# Shaping an antibody interface against an Ahrensia Zn-dependent protease

Target sequence, from a Zn-dependent protease of Ahrensia: MAIEDTTKDWADRFAPDITTLEGIAHLAYAALPQEFRTLTANVPIHISEFPSEDITDDLGLESPFDILGLFEGEGASGKWTPGKKSSGNKLTLFRRAILDYWCENDETLHDIITHIIINELGMHYGLSEIQIADIENALD

Starting antibody Fv, with VH and VL each numbered sequentially: VH: QVQLQQSGAELVKPGASVKISCKASGYTFTDYYINWVKQRPGKGLEWIGQILPGFDKVNYNGKFKGKATLTADKSSSTAYMQFSSLTSEDSAVYFCARTYEDDPRAMAYWGQGTTLTVSS VL: DIQMTQTTSSLSASLGDRVSISCRASQDIYNYLNWYQQKPDGTVKLLIHYASNLASGVPSRFSGSGFGTDYSLTITNLEQEDIATYFCQQTNSDSYTFGAGTKLEIK

Modelled complex:
């Protein structure tokens, strides 16, 4: 029974944890065009459960679920983004918001995370919306 | 085959400057970071910084800012590291290393090392 | 700077043994951890990247594990060619840092 087999597979699983999402993010990044990866190589990708209260306040968010990812740092422009001082560029993905989005939409975690990475890094490294869309379409 | 060929050993006096070269072959020079690493005898490795030749983008370990200058000559596919105001603490073997294709934060291809001796 | 600690500076083992080398970061490094092998002649080779990913051409008897601040390199079925010094490196921060190294000798 296909439905029962699928149910049993999920009945024994836990929700994807931070380590699982770290692995997915690493694989998603590795699949991006080599030129993009070289351009953005100095940006570590972190997974956190939620944005900090400082970030939530600085961005005026009503809920910590309102943001899936956040780039912090100078990017290519040399202008510092978010208000808190940090030790360089980083992209943080927020696990709870990502899982909430995943539950609500007909997309894989891989595709959701890929989209966040391309858009956040692309914008902060000077890519146009058209260039970002081209990268996403080439992956399909 | 990716190869990094470094310049030969250097014997210099304190207070002098030195420029170590790293000639790259077997790949598109402008597409990958070249990292520089210091190793003193019996001690670990220290990351000095990296250069992306296509963009002349340089990232330094803060410890080496103002001490090391990383440059690249695209026409000769050669990366350079210049030290100024040398002291005995700068005596070490220096490596250049190119990033790994599958992970730009890893250093997969290493030069043979250049020994620098700072002696009066 | 993120400090990387390899508490074991020297390790002696027999051919065919299984050994593990530990590396601890002073803060979470989010699996941005590499392992390098430096042979006695000074040549350096990448073994593991991103905590557990085997680099191309590296024998499968090498493996990496860990997360957060605690990471390990494991070598099974130890061979004579494994005589080397092993360094961990974090690449989470703008200033990459290495552990002090663990020298492996075969007795």
């Amino acid at each position: 029974m296909a439905i029962e087999d699928t149910t049993k597979d999920w009945a024994d699983r836990f929700a994807p944890d931070i380590t699982t999402l770290e692995g997915i993010a690493h694989l998603a990044y590795a699949a991006l065009p080599q030129e993009f990866r070289t351009l953005t190589a100095n940006v570590p990708i972190h997974i956190s459960e939620f944005p900090s209260e400082d970030i939530t306040d600085d961005l005026g968010l009503e809920s910590p679920f309102d943001i899936l990812g956040l780039f912090e740092g100078e990017g290519a422009s040399g202008k510092w983004t978010p208000g808190k001082k940090s030790s360089g560029n980083k992209l943080t993905l927020f696990r709870r918001a990502i899982l909430d989005y995943w539950c609500e939409n007909d997309e894989t975690l891989h595709d959701i995370i890929t989209h966040i990475i391309i858009n956040e890094l692309g914008m902060h490294y000077g890519l146009s919306e058209i260039q970002i869309a081209d990268i996403e379409n080439a992956l399909d | 085959q990716v190869q990094l060929q470094q310049s030969g050993a250097e014997l210099v006096k304190p207070g002098a400057s030195v420029k170590i070269s790293c000639k790259a072959s077997g790949y598109t020079f402008t597409d990958y970071y070249i990292n520089w690493v210091k190793q003193r005898p019996g001690k670990g490795l220290e990351w000095i910084g990296q250069i992306l030749p296509g963009f002349d983008k340089v990232n330094y370990n803060g410890k080496f800012k103002g001490k090391a200058t990383l440059t690249a000559d695209k026409s000769s596919s050669t990366a350079y590291m210049q030290f100024s105001s040398l002291t005995s603490e700068d005596s070490a073997v220096y490596f250049c290393a190119r990033t790994y294709e599958d992970d730009p934060r890893a250093m997969a291809y290493w030069g043979q090392g250049t020994t620098l001796t700072v002696s009066s | 700077d993120i400090q990387m600690t390899q508490t074991t500076s020297s390790l002696s083992a027999s051919l065919g043994d299984r050994v593990s080398i530990s590396c601890r970061a002073s803060q979470d490094i989010y699996n941005y951890l590499n392992w390098y092998q430096q042979k006695p002649d000074g040549t350096v080779k990448l073994l593991i990247h991103y905590a557990s990913n085997l680099a191309s051409g590296v024998p499968s008897r090498f493996s990496g594990s860990g997360f957060g601040t605690d990471y390990s390199l494991t070598i099974t079925n130890l061979e004579q060619e494994d005589i080397a010094t092993y360094f961990c490196q974090q690449t989470n921060s703008d200033s990459y840092t290495f552990g002090a190294g663990t020298k492996l000798e075969i007795k």

All complexes were modelled, so structures and binding outcomes alike are predictions rather than measurements.

## The VL loops and their VH partners

Round 1 combined VL Y32→W and VL Y50→F, and the verdict was greatly reduced predicted binding. VL Y32 had rested on target P44 and I45 and hydrogen-bonded to the I45 backbone, while VL Y50 had rested on target H26 and bonded to the E22 backbone. The variant could not be placed reliably. Losing both hydroxyls was a plausible cause, and the starting design remained the incumbent.

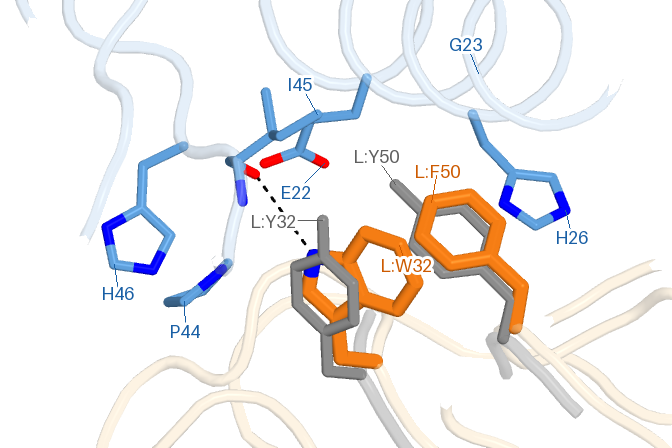
VL Y32→W and VL Y50→F beside target E22, H26, P44 and I45, with old side chains gray, new ones orange and target residues blue. Only one of the repeated predictions is pictured each time, with dashes for its possible hydrogen bonds; the text follows the consensus of the predictions, so the two can differ.

Round 2, with VH E101→P and VL Y30→R, registered a decline from the incumbent in predicted affinity. The VH E101 backbone had hydrogen-bonded to target R37, and VL Y30 had lain against target H46. No dependable complex emerged, but proline may have distorted CDR-H3, or arginine may have replaced the ring poorly. Neither was kept.

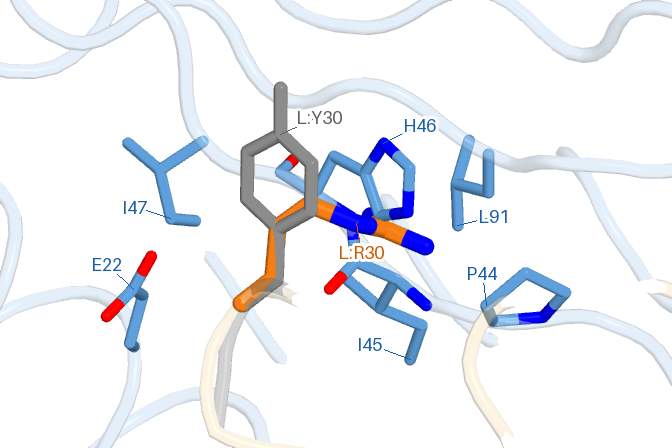
VL Y30→R, overlaid on the earlier pose, near target E22, P44 and H46.

When round 3 introduced VL N31→R and VL Y50→W, binding was predicted to improve greatly. VL N31 had hydrogen-bonded to target E22, whereas arginine only grazed T19 and E22. Tryptophan gave up the tyrosine's backbone bond but spread across target E22, G23 and H26. Glycine leaves room on a helix surface, which may have suited the broad ring, and a positive charge near E22 may also have helped. This variant became the incumbent.

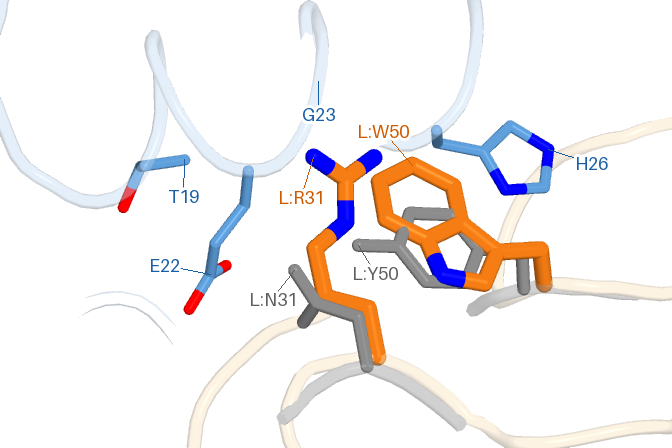
VL N31→R and VL Y50→W with target T19, E22, G23 and H26.

The round 4 variant carried VH Y33→F and VL S95→G, and its computed affinity roughly matched the incumbent's. VH Y33 had brushed target T38 and A41, and phenylalanine settled against T38. Glycine lost the serine's faint contact with target K85. These small exchanges were not carried forward.

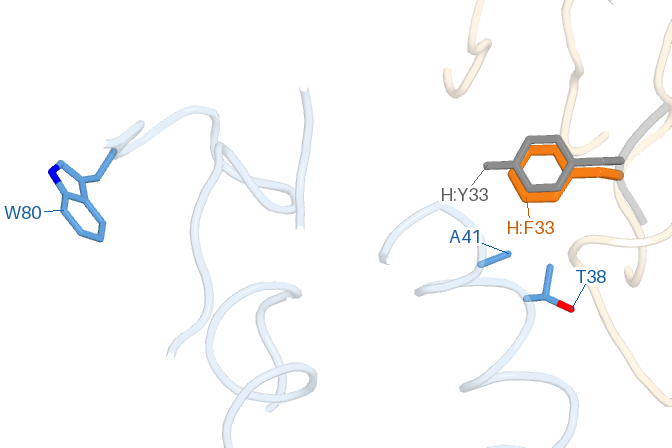
VH Y33→F near target T38, A41 and W80.

Summed up briefly, the prediction for round 5, VL Y32→L with VL N92→R, was much worse. VL Y32 had engaged target P44 and the I45 backbone, and VL N92 had hydrogen-bonded to target H46. The variant's placement was uncertain, but leucine cannot supply a side-chain hydrogen bond, and arginine may have been too long beside H46. Both were dropped.

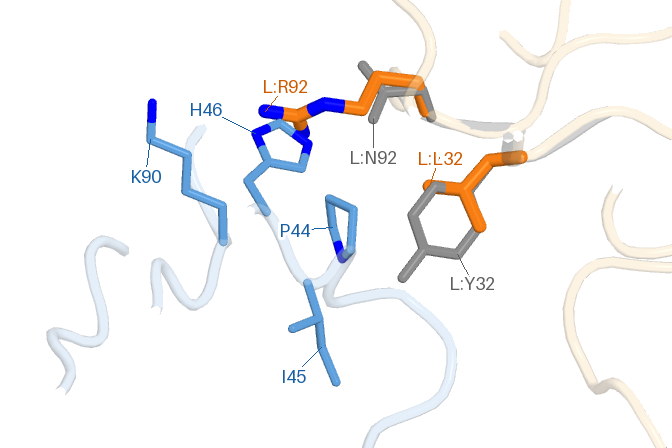
VL Y32→L and VL N92→R, overlaid on the earlier pose, near target P44, I45 and H46.

## The target helix from T19 to H26

The verdict on round 6, VH D56→G with VL R31→Y, was sharply reduced predicted binding. VH position 56 made no lasting contact in either form. The tyrosine hydrogen-bonded to target T19 and leaned on E22, both of which arginine had only grazed. Elsewhere, VH R105 gained a bond to the target N42 backbone, and VH P104 lost its packing against target R37. These contacts did not explain so large a fall, though lost charge or a looser CDR-H2 might. The incumbent stayed.

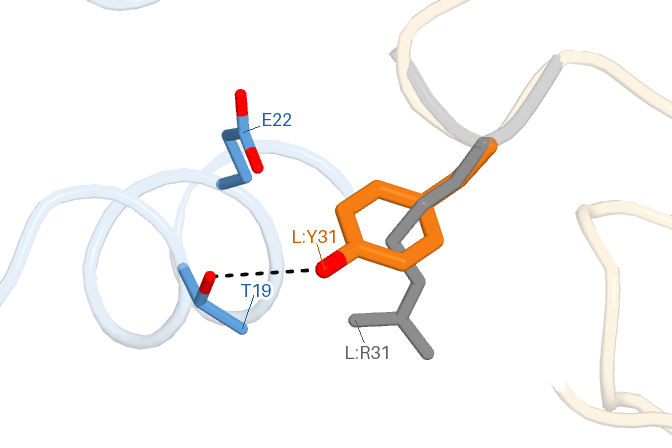
VL R31→Y beside target T19 and E22.

Round 7 paired VL R31→V with VL W50→H and brought a steep decline in computed affinity. No trustworthy arrangement was found for the complex. Valine removed the positive charge near target E22, and histidine offered a smaller, more polar ring to the E22, G23 and H26 patch. Either could have been responsible, and neither was retained.

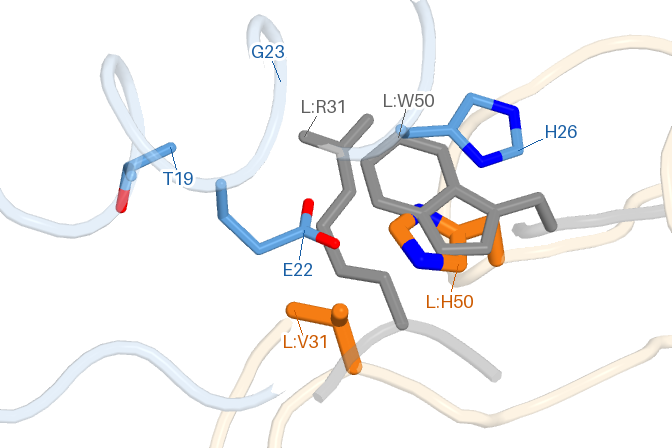
VL R31→V and VL W50→H with target T19, E22, G23 and H26.

When round 8 introduced VL R31→Y with VL W50→H, binding was again predicted to weaken greatly, and the incumbent stood. The binding geometry was unresolved here too. Like valine, tyrosine apparently could not make up for removing both the arginine near target E22 and the tryptophan over G23 and H26.

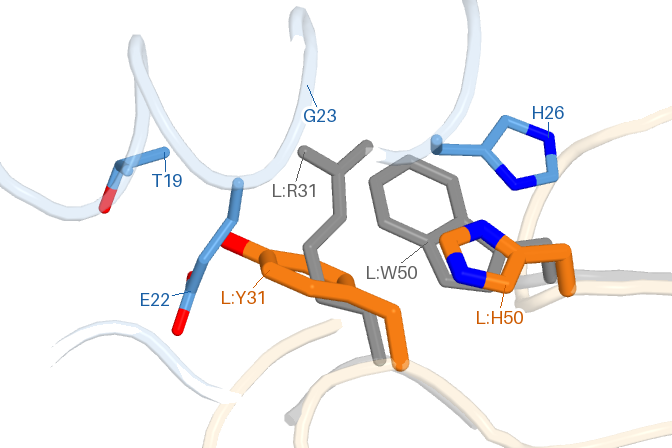
VL R31→Y and VL W50→H with target T19, E22, G23 and H26.

## CDR-H3 and the neighbouring VL contacts

The round 9 variant bore VH K57→F and VH R105→S, and its predicted affinity decreased. VH R105 had hydrogen-bonded to the target A41 backbone and lain along N42 and P44, whereas the short serine held no contact. Phenylalanine merely brushed target L39, where lysine had made no stable contact. New bonds from VH Q50 and VL Y96 to target N42 seemingly did not replace the arginine's reach, and the pair was discarded.

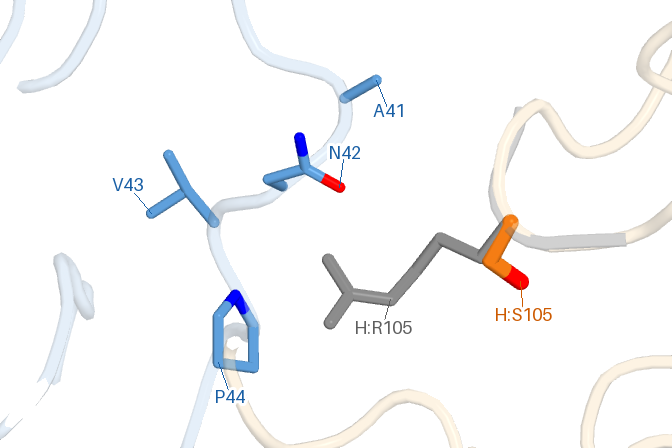
VH R105→S beside target A41, N42, V43 and P44.

In a word, the prediction for round 10, VH P104→L with VL N92→D, was better. Proline had packed against target R37 and A41, and leucine met R37 and T38 instead. Aspartate preserved the hydrogen bond to target H46, perhaps as a stronger acceptor than the amide. VH Y32 also gained a bond to target Q34, while VL N53 lost one to target H26. Both substitutions entered the incumbent, their separate contributions unknown.

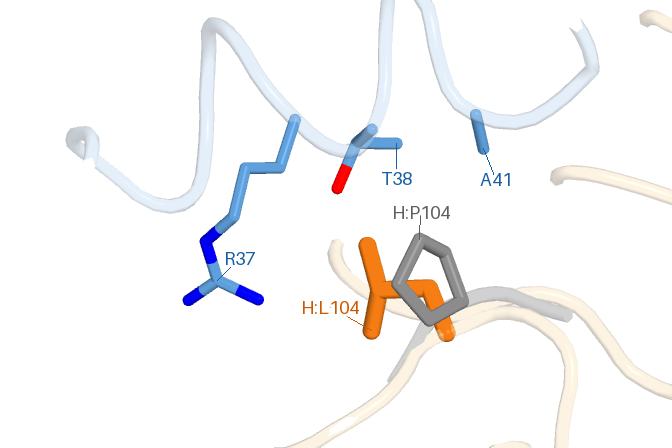
VH P104→L beside target R37, T38 and A41.

Round 11, with VH L104→P and VL W50→Y, showed a decline from this incumbent in modelled affinity. Proline moved the packing from target R37 and T38 to A41. Tyrosine regained the bond to the target E22 backbone and touched H26, but left G23 uncovered. The VL N53 bond to target H26 returned, and the VH Y32 bond to target Q34 disappeared. Broad coverage of the helix may have mattered more than added hydrogen bonds. Neither reversion was kept.

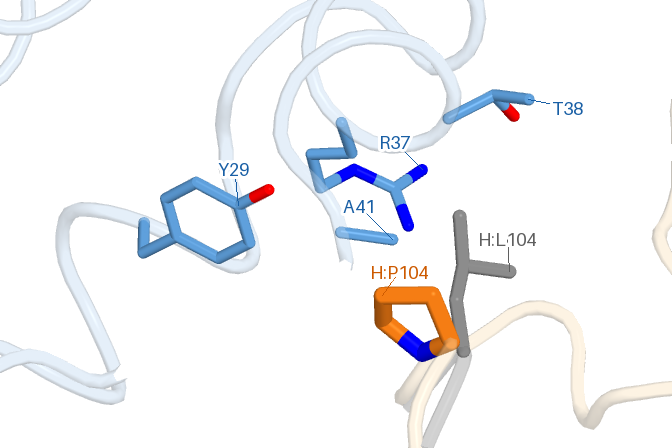
VH L104→P with target Y29, R37, T38 and A41.

The verdict on round 12, VL R31→N with VL D92→N, was reduced predicted binding. In the incumbent, VL R31 now formed a salt bridge with target E22 and a hydrogen bond to the T19 backbone, while asparagine scarcely reached E22. VL N92 still bonded to target H46, and VL W50 gained a bond to target H26. The result suggested that at least one of the two charges was useful, and both stayed.

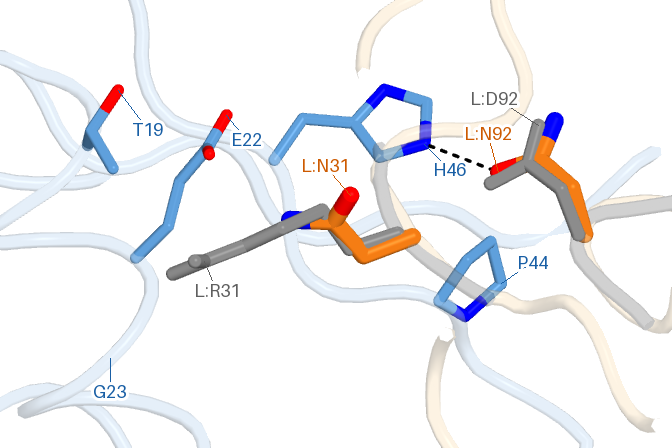
VL R31→N and VL D92→N with target T19, E22 and H46.

When round 13 introduced VL R31→N and VL W50→Y, binding was expected to weaken. Asparagine offered target E22 a neutral hydrogen bond in place of the salt bridge and lost T19. Tyrosine bonded to the target E22 backbone and met H26, but missed G23. This agreed with round 3 in a different background, and the incumbent held.

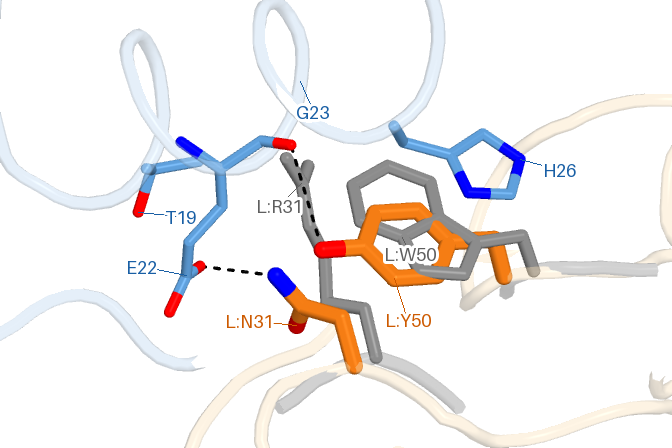
VL R31→N and VL W50→Y with target T19, E22, G23 and H26.

## The target surface from Q34 to H46

The round 14 variant carried VH Y33→I and VH L104→P, and its predicted affinity increased. Isoleucine packed against target T38, which tyrosine had only skimmed. Proline gave up leucine's contact with T38 but nestled against target Y29, R37 and A41. VH F55 gained packing with target T38 and L39, and VL N53 regained its bond to target H26, although VH Y32 lost its bond to target Q34. Since proline had also appeared in the unsuccessful round 11, its value may have depended on its partner, with the smaller isoleucine allowing a closer fit. This variant became the incumbent.

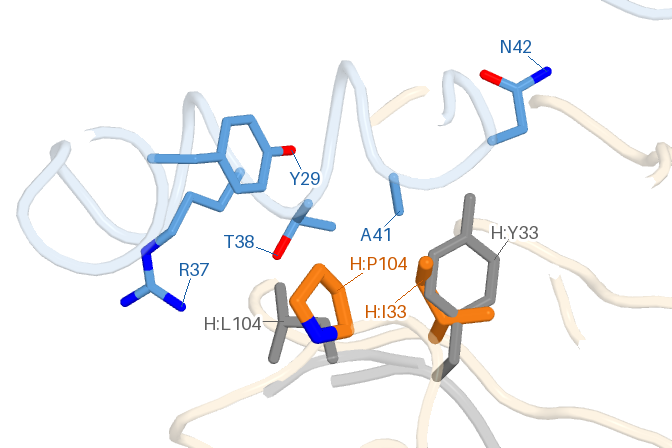
VH Y33→I and VH L104→P with target Y29, R37, T38 and A41.

In one word, the prediction for round 15, VH E101→Q with VL Y32→I, was worse. Glutamine kept the main-chain bond to target R37. Isoleucine still met target P44 but could not hydrogen-bond to the I45 backbone, which was the likeliest cost, although the loss of glutamate's charge could have contributed. The pair was set aside.

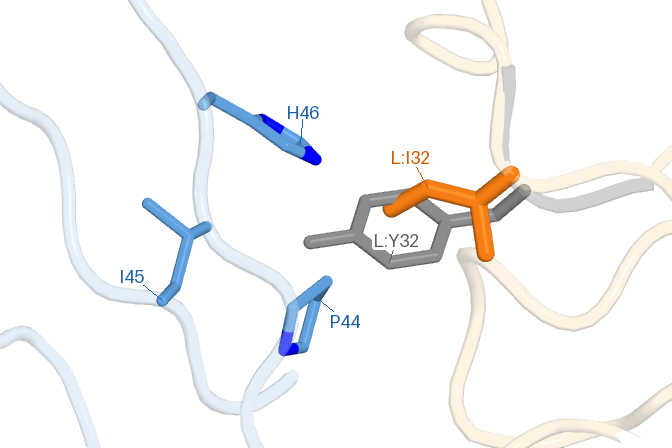
VL Y32→I beside target P44, I45 and H46.

The verdict on round 16, VH Y32→M with VL Y30→T, was essentially unchanged predicted binding. Methionine took over the packing against target Q34, and threonine retained target H46 while adding E22. VH D31 lost its backbone bond to target Q34. Neither ring seemed essential, but the incumbent was retained.

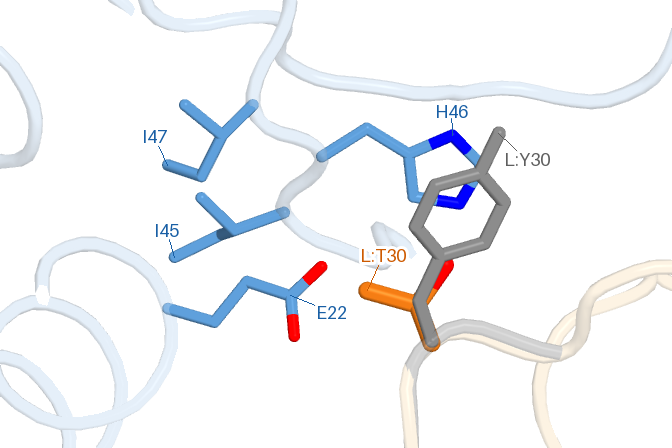
VL Y30→T near target E22, I45, H46 and I47.

## The whole interface

The best design came from round 14 and was predicted to bind far better than the start. It carried VH Y33→I, VL N31→R, VL Y50→W and VL N92→D.

Final sequence: VH: QVQLQQSGAELVKPGASVKISCKASGYTFTDYIINWVKQRPGKGLEWIGQILPGFDKVNYNGKFKGKATLTADKSSSTAYMQFSSLTSEDSAVYFCARTYEDDPRAMAYWGQGTTLTVSS VL: DIQMTQTTSSLSASLGDRVSISCRASQDIYRYLNWYQQKPDGTVKLLIHWASNLASGVPSRFSGSGFGTDYSLTITNLEQEDIATYFCQQTDSDSYTFGAGTKLEIK

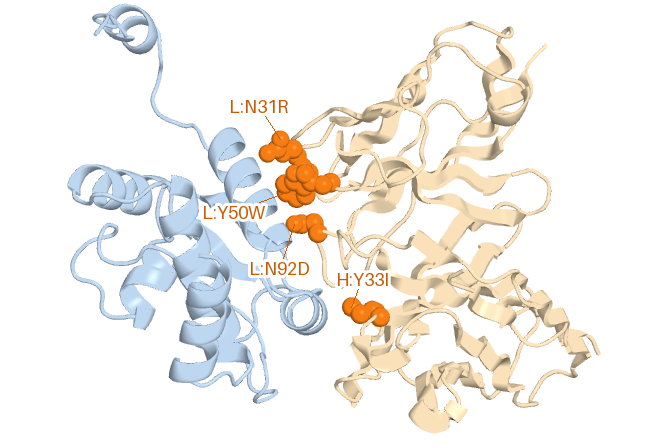
The final complex, with the target pale blue, the binder pale orange and side chains that differ from the start as orange spheres.

Because substitutions always came in pairs, preferences at single positions remain inferences. Against the target helix, the predictions favored a long, positive side chain at VL 31 for T19 and E22, together with a broad tryptophan at VL 50 over E22 and H26. Along the target strand, they favored tyrosine at VL 32, packing against P44 and bonding to the I45 backbone, and a short acceptor such as aspartate at VL 92 for H46.

Around target R37, T38 and A41, the preferred combination was a compact hydrophobic residue at VH 33, proline at VH 104 and arginine at VH 105, supported by packing from VH L52 and F55 and backbone bonds from VH D31 and E101. VH 32 and VL 30 appeared more tolerant. The predictions argued against replacing VL Y32, removing the charge at VL 31, shrinking VL W50 or shortening VH R105, and against pairing proline at VH 101 with arginine at VL 30.